Interviewer: The binder covers a stretch of β-sheet, its flanking aromatic loops and a neighbouring helix on the Bacillota [ribosomal protein bS18]-alanine N-acetyltransferase.

The target sequence is: MIEIMRKEDLAQIVDLEKKCFNDAWNLEQVENELEVNPFSNGYMLKENDKVVAYAFMWETFEMAQIARIGVDPDQRKKHYGQKMMEELFEKARSGGCEYMSLEVRESNTAAIKLYEKLGFVTVNVSKGYYSDNENAIVMTRAL

The starting 64-residue minibinder is: RRGRELVIVRFPLPEPAPDGRKGFNLLAPVDLSDPEEVRETFRELEEVAAILAGHPARQVELAR

The two are predicted to dock like this:
Amino acid sequence: MIEIMRKEDLAQIVDLEKKCFNDAWNLEQVENELEVNPFSNGYMLKENDKVVAYAFMWETFEMAQIARIGVDPDQRKKHYGQKMMEELFEKARSGGCEYMSLEVRESNTAAIKLYEKLGFVTVNVSKGYYSDNENAIVMTRAL
Amino acid sequence: RRGRELVIVRFPLPEPAPDGRKGFNLLAPVDLSDPEEVRETFRELEEVAAILAGHPARQVELAR
């Protein structure tokens, strides 16, 4: 079951960020996203009282946008990415959102395939979106 | 959704985010045949984008 991220969770989230990303957010960045961005909500998926996945989701009008999502790499191949996304669909729908969107690096073929399996479709290519000039694939799904 | 399409607007960040993004995309459903709805939708997107781009933590920190 998905849980709402709170400030006391952030040390664990920072540790997961470091496991998940080469360009991990630090504590200040995670704290600011949770506490200061008025559109951002943080969520966690726990198994046996351990956080196995987390996300930050922007909720604006009819749109939910995944700003960051990570799955503990030691817990991969247990479908927690899919489970996390399904829980976010329900959270966003219950909050009144009608669509979900995300951006993903064009080279991240595995993530794109997962999102397609989950019902996302590509609606745009945002050219030169990243500082290394890689394109982002913009994908959406109805909720 | 009949009569409405998703519009996508890319807004720049003053500097690349720590995760390398140069901006962000906002999406909204809009009835493109209704000029007043189009105008209002883009106005709302610009308001959200201004908050996101001007938010103190976010000027440096939206990452992926």
């Amino acid at each position: 079951m998905i849980e709402i991220m709170r400030k006391e969770d952030l040390a664990q989230i920072v540790d997961l960020e470091k496991k998940c990303f080469n360009d991990a957010w630090n504590l200040e960045q995670v704290e600011n996203e949770l506490e200061v961005n008025p559109f951002s909500n943080g969520y966690m998926l726990k198994e046996n009282d351990k956080v196995v996945a987390y996300a930050f989701m922007w909720e604006t009008f009819e749109m939910a946008q995944i700003a960051r999502i990570g799955v503990d790499p030691d817990q991969r191949k247990k479908h927690y990415g899919q489970k996390m996304m399904e829980e976010l669909f329900e959270k966003a729908r219950s909050g009144g959102c009608e669509y979900m969107s995300l951006e993903v690096r064009e080279s991240n073929t595995a993530a794109i395939k997962l999102y397609e399996k989950l019902g996302f479709v590509t609606v745009n290519v945002s050219k030169g979106y990243y500082s290394d000039n890689e394109n982002a694939i913009v994908m959406t799904r109805a909720l | 959704r009949r009569g409405r399409e998703l519009v996508i607007v890319r807004f720049p960040l003053p500097e690349p985010a720590p995760d390398g993004r140069k901006g962000f995309n906002l999406l909204a459903p809009v009835d493109l045949s209704d000029p007043e709805e189009v105008r209002e939708t883009f106005r709302e997107l610009e308001e959200v984008a201004a908050i996101l781009a001007g938010h103190p933590a976010r000027q440096v920190e939206l990452a992926r």

Designer: The structures and binding effects we discuss are computed predictions, not measurements. Every edit is to the binder, and each variant is compared with the baseline, the best design so far.

Interviewer: In the binder's first strand, Arg10 hydrogen-bonds to target Ser126 and the Lys127 backbone, and touches Tyr129. Would binding suffer with R10E?

Designer: No, it is predicted to hold steady. Glu10 keeps target Ser126 and Tyr129, suggesting the lost Lys127 bond is dispensable. Ties leave the baseline unchanged.

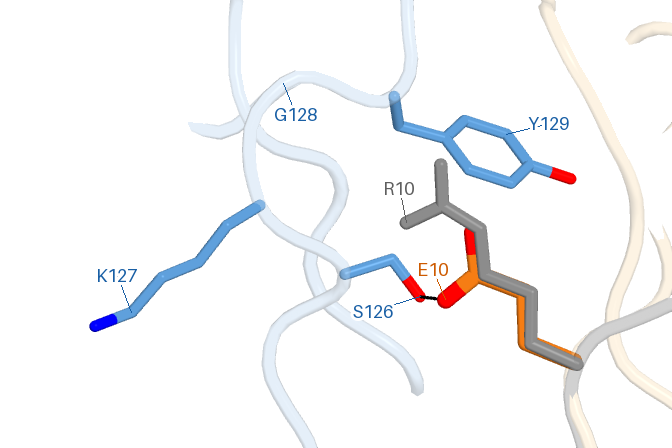
R10E near target Ser126 and Tyr129, with the old side chain gray, the new orange and target residues blue. Dashes in these pictures mark polar contacts in a single prediction; the discussion ignores those that don't recur across predictions.

Interviewer: R10E/A28I also replaces second-strand Ala28, which grazes target Met63. I claim it binds better. Agree?

Designer: Disagree; the prediction is about equal. Binder Ile28 and Leu45 meet target Phe61 while binder Pro29 leaves target Glu62, perhaps an even trade.

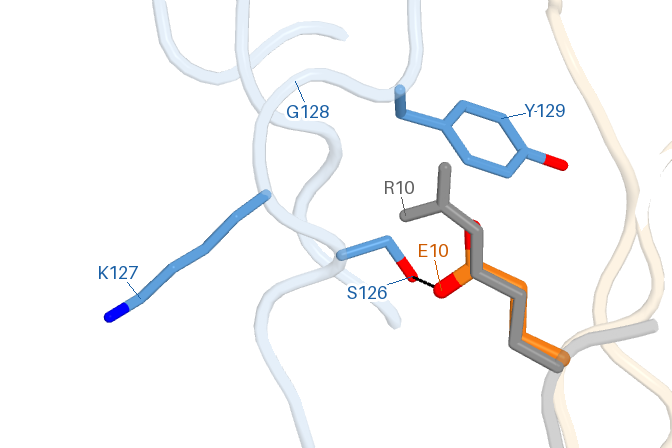
R10E beside target Ser126 through Tyr129.

Interviewer: Loop residue Gly20 shares a backbone hydrogen bond with target Ser131, and second-strand Asn25 bonds to target Gln65 and Glu103. Does G20Q/N25Y hold on more tightly?

Designer: Seemingly not; its modelled grip loosens. No reliable pose emerges, so contacts cannot explain why.

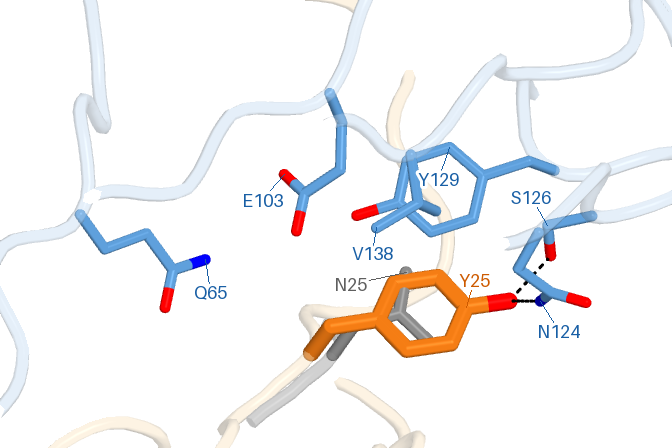
N25Y among target Gln65, Glu103 and Tyr129.

Interviewer: R10E/V60A pairs the Arg10 edit with trimming helical Val60, which lacks steady target contact. Does it retain, exceed or fall short of baseline binding?

Designer: It is predicted to retain it. Ala60 also finds no partner, and the contacts change as with R10E alone.

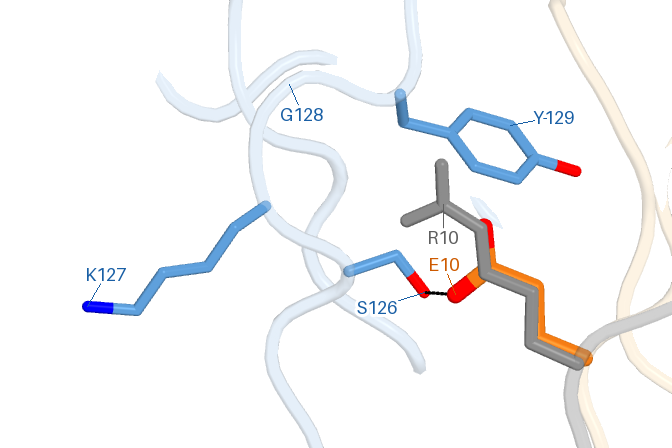
R10E with target Ser126, Lys127 and Tyr129.

Interviewer: First-strand Leu6 rests against target Tyr99 and Thr140. Does L6Y/N25Y, again replacing Asn25, improve complementarity?

Designer: No, computed binding worsens. The pose is uncertain, and neither tyrosine can be blamed separately.

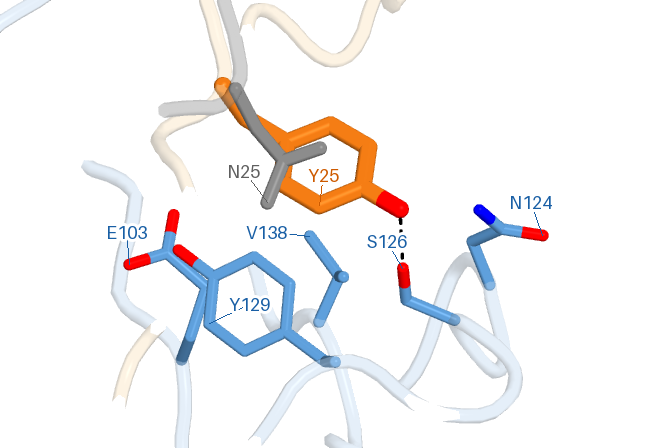
N25Y near target Glu103, Asn124 and Ser126.

Interviewer: Second-strand Leu27 touches target Met63, Ser101 and Val138, while the binder's helical His55 hydrogen-bonds to the backbone of target Val36. If built, would L27H/H55Y beat the baseline?

Designer: Probably not; it is expected to fall short. Without a dependable pose, the cause stays open.

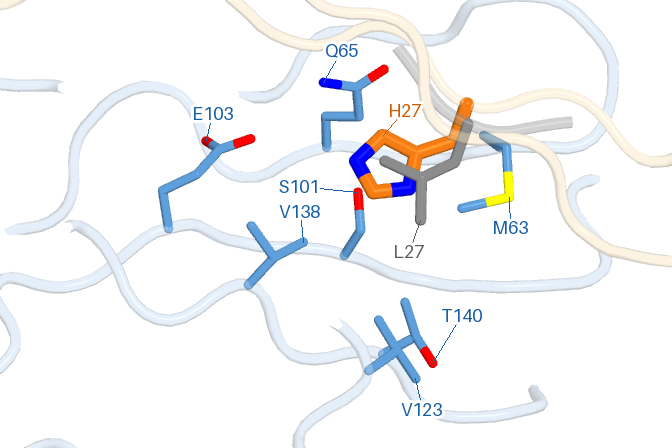
L27H among target Met63, Ser101 and Val138.

Interviewer: Second-strand Leu26 only brushes target Gln65. Would binding suffer with L26P?

Designer: Yes, severely, the prediction says. There is no trustworthy pose, but proline lacks a backbone NH and may disrupt the strand carrying the neighbouring contact residues.

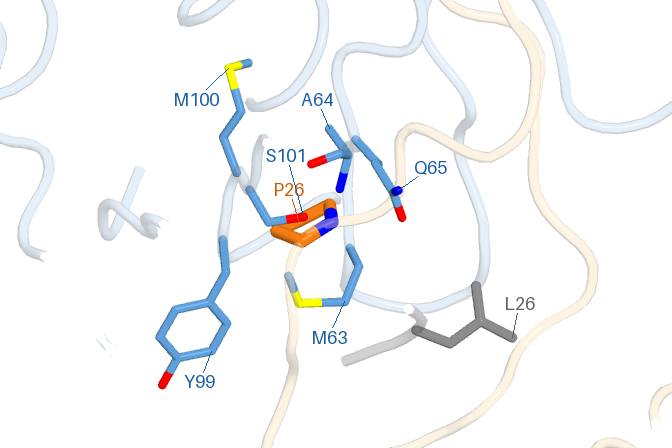
L26P laid onto the earlier pose, near target Met63 and Gln65.

Interviewer: N25I alone replaces the asparagine bonded to target Gln65 and Glu103. Suppose I call it a better binder. Agree?

Designer: Agree, predicted binding improves, and it becomes the baseline. Ile25 keeps the backbone bond to target Gln65 and lies against Glu103 and Tyr129. Nonpolar packing by a strand-favoring residue apparently outweighs the lost Glu103 hydrogen bonds.

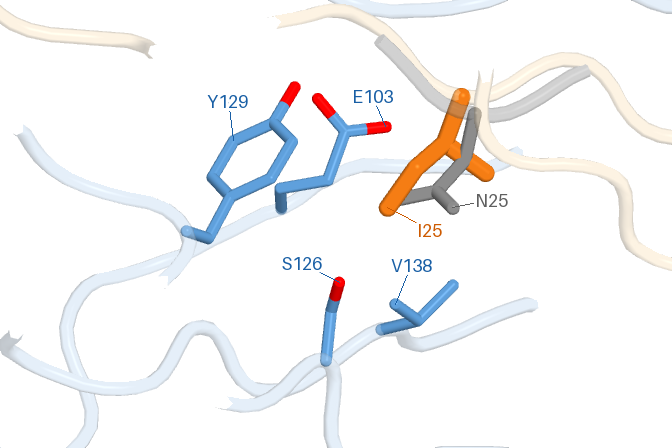
N25I beside target Glu103 and Tyr129.

Interviewer: Binder Leu27 now leans on target Ser101. Does L27Y grip more tightly?

Designer: Seemingly not; predicted grip stays similar. Tyr27 adds target Met63, Gln65 and Val138 and hydrogen-bonds to Glu103. However, the pose shifts and binder Leu6, Ile8 and Pro29 lose or exchange partners, possibly cancelling the gain.

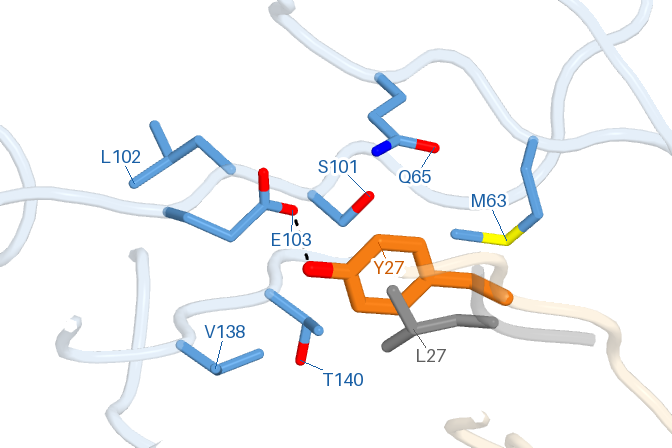
L27Y among target Met63, Ser101 and Glu103.

Interviewer: Ala63, at the end of the binder's helix, has no stable contact. Where does A63V stand against the baseline?

Designer: It retains the computed binding. The pose moves, but Val63 gains no lasting partner.

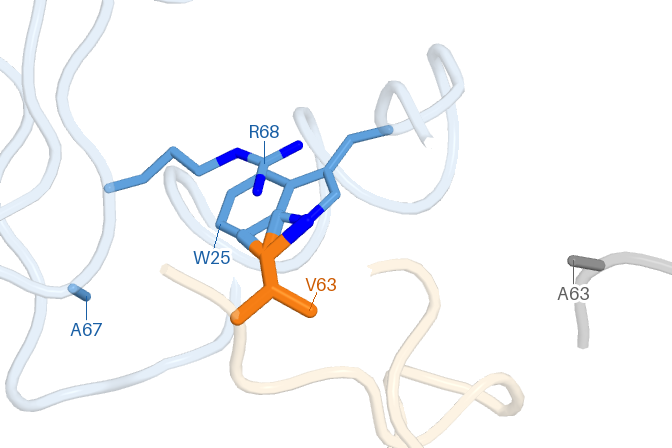
A63V near target Trp25, Ala67 and Arg68, with the old binder laid onto the new pose.

Interviewer: R10E/P56F replaces Arg10, still bonded to target Ser126 and Lys127, and the binder's helical Pro56, which lacks steady contact. Does complementarity improve?

Designer: Yes, predicted binding improves greatly, and both edits join the baseline. Phe56 packs against target Trp58, and Glu10 keeps the bond to target Ser126. Among other shifts, binder Arg21 gains a salt bridge to target Glu103. Since R10E is neutral earlier, the aromatic pairing is the likelier cause, though P56F is never tried alone.

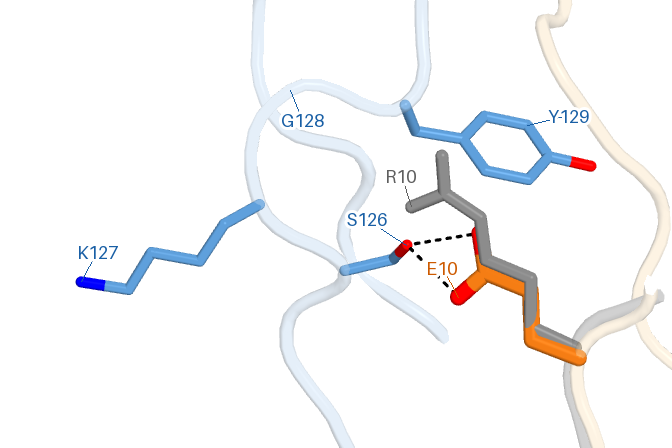
R10E alongside target Ser126 and Tyr129.

Interviewer: Helical Leu45 touches target Phe61. Would L45I, if built, beat this baseline?

Designer: Probably not; they are predicted to be even. Ile45 meets the same ring, so either shape seems to serve.

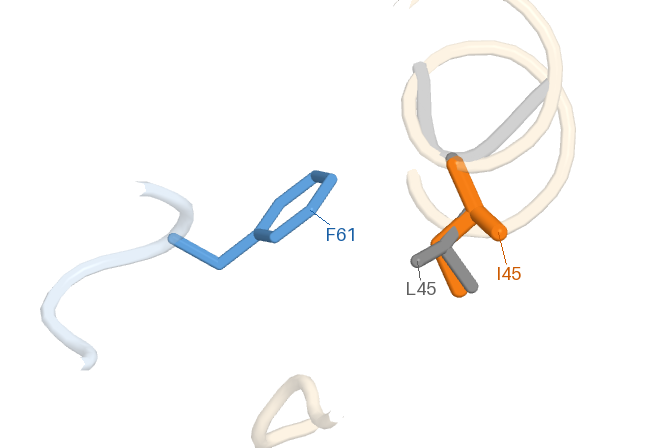
L45I beside target Phe61.

Interviewer: Here binder Leu27 contacts target Met63 and Ser101. Would binding suffer with L27Y now?

Designer: No, it is expected to hold steady. Tyr27 again spreads farther and bonds to target Glu103, but binder Leu6 again loses target Tyr99, which may offset that.

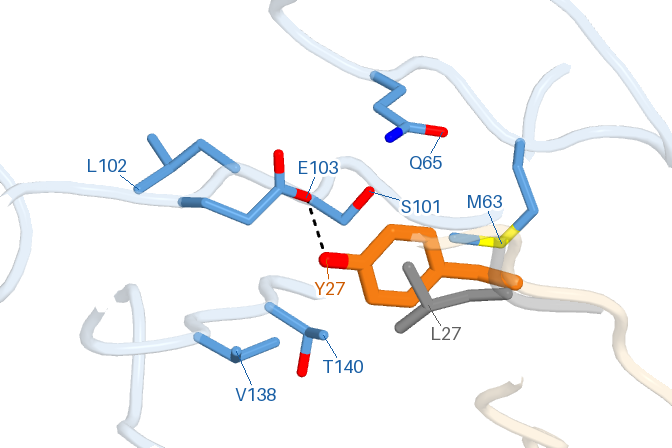
L27Y near target Glu103, Val138 and Thr140.

Interviewer: Loop residue Arg21 pairs with target Glu103 and touches Tyr129. The binder's helical Leu62 lies against target Glu28, Gln29 and Asn32, its backbone bonding to Asn26. My claim is that R21L/L62V binds better. Agree?

Designer: Disagree; predicted binding is far worse. Leu21 touches target Tyr129 and Tyr130 but cannot form the salt bridge, and the shorter Val62 loses target Asn32. Either loss could matter.

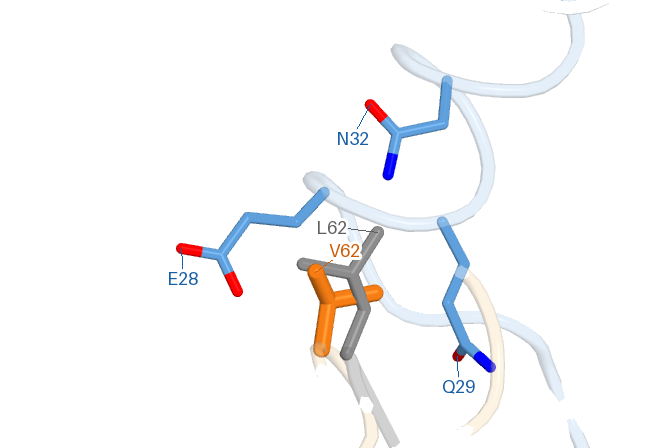
L62V beside target Glu28, Gln29 and Asn32.

Interviewer: Binder Glu10 bonds to target Ser126, and binder Phe56 meets target Trp58. Does E10L/F56Y hold on more tightly?

Designer: Seemingly not; its computed grip loosens. Both replacements keep their packing partners, but Leu10 cannot bond to target Ser126 as arginine and glutamate do. That, or the added hydroxyl on Tyr56, may be the cost.

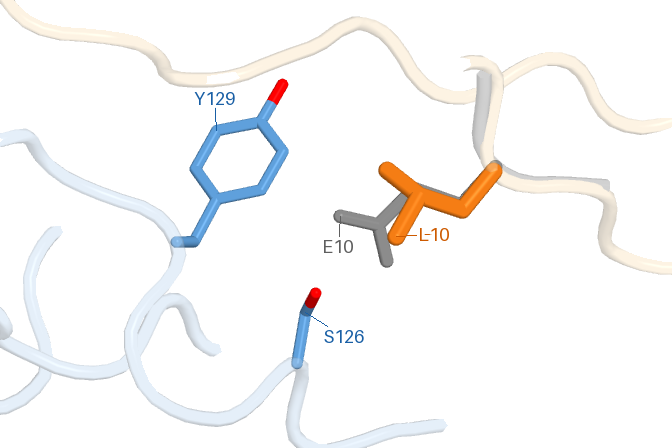
E10L near target Ser126 and Tyr129.

Interviewer: Helical Gly54 has no persistent target contact. Does G54R retain, exceed or fall short of baseline binding?

Designer: It retains it in the prediction, plausibly because Arg54 engages nothing steadily either.

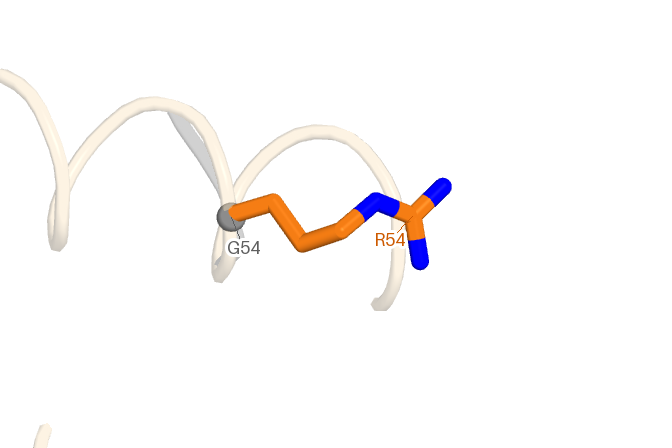
G54R, with no target residue close enough to draw.

Interviewer: Binder Ile25 sits against target Glu103 and Tyr129, and binder Leu62 against the target's helix. Does I25Y/L62Q improve the fit?

Designer: No, modelled binding worsens sharply. Tyr25 adds hydrogen bonds to target Asn124 and Ser126, while Gln62 loses target Asn26 and Gln29. Tyrosine may be too bulky or glutamine too polar; the pair cannot tell us which.

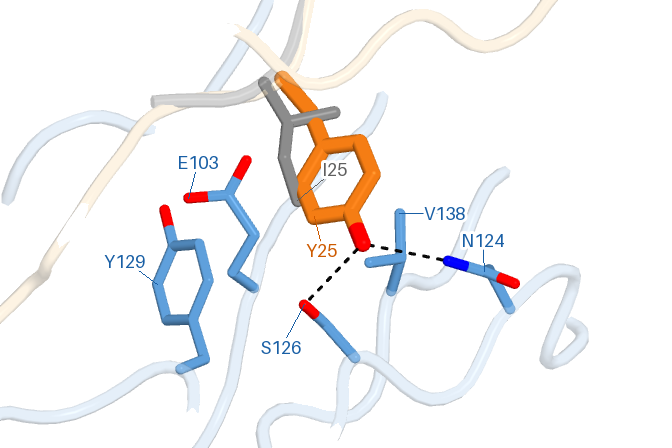
I25Y among target Glu103, Asn124, Ser126 and Tyr129.

Interviewer: Which design is best overall?

Designer: R10E/N25I/P56F, predicted to bind far better than the start.

Its sequence is: RRGRELVIVEFPLPEPAPDGRKGFILLAPVDLSDPEEVRETFRELEEVAAILAGHFARQVELAR

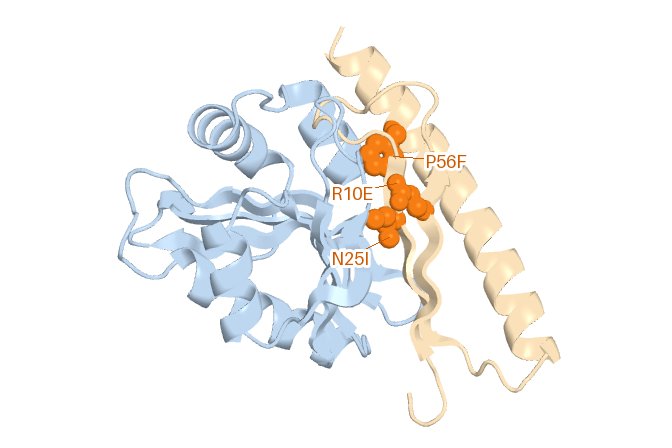
The final complex, with the target pale blue, the binder pale orange and the changed side chains as orange spheres.

Interviewer: What does this target want from a binder?

Designer: The predictions favor isoleucine at binder position 25, against target Glu103 and Tyr129, and phenylalanine at 56, against target Trp58. Paired edits suggest keeping a hydrogen-bonding side chain at 10 for target Ser126, arginine at 21 for target Glu103, and leucine at 62 along the target's helix.

Around these, binder Leu6 and Leu27 cover the sheet, the binder's loop hydrogen-bonds to the target's Tyr129 loop, and binder Leu45, Val48, Ile51 and Leu52 form a nonpolar face over target Phe39 and Phe61.

The predictions disfavor proline at binder position 26, and every variant with tyrosine at 25 fares worse, though each carries a second edit. Changes at 54, 60 and 63 that leave the target untouched bring no predicted gain, and neither do the extra contacts of tyrosine at 27.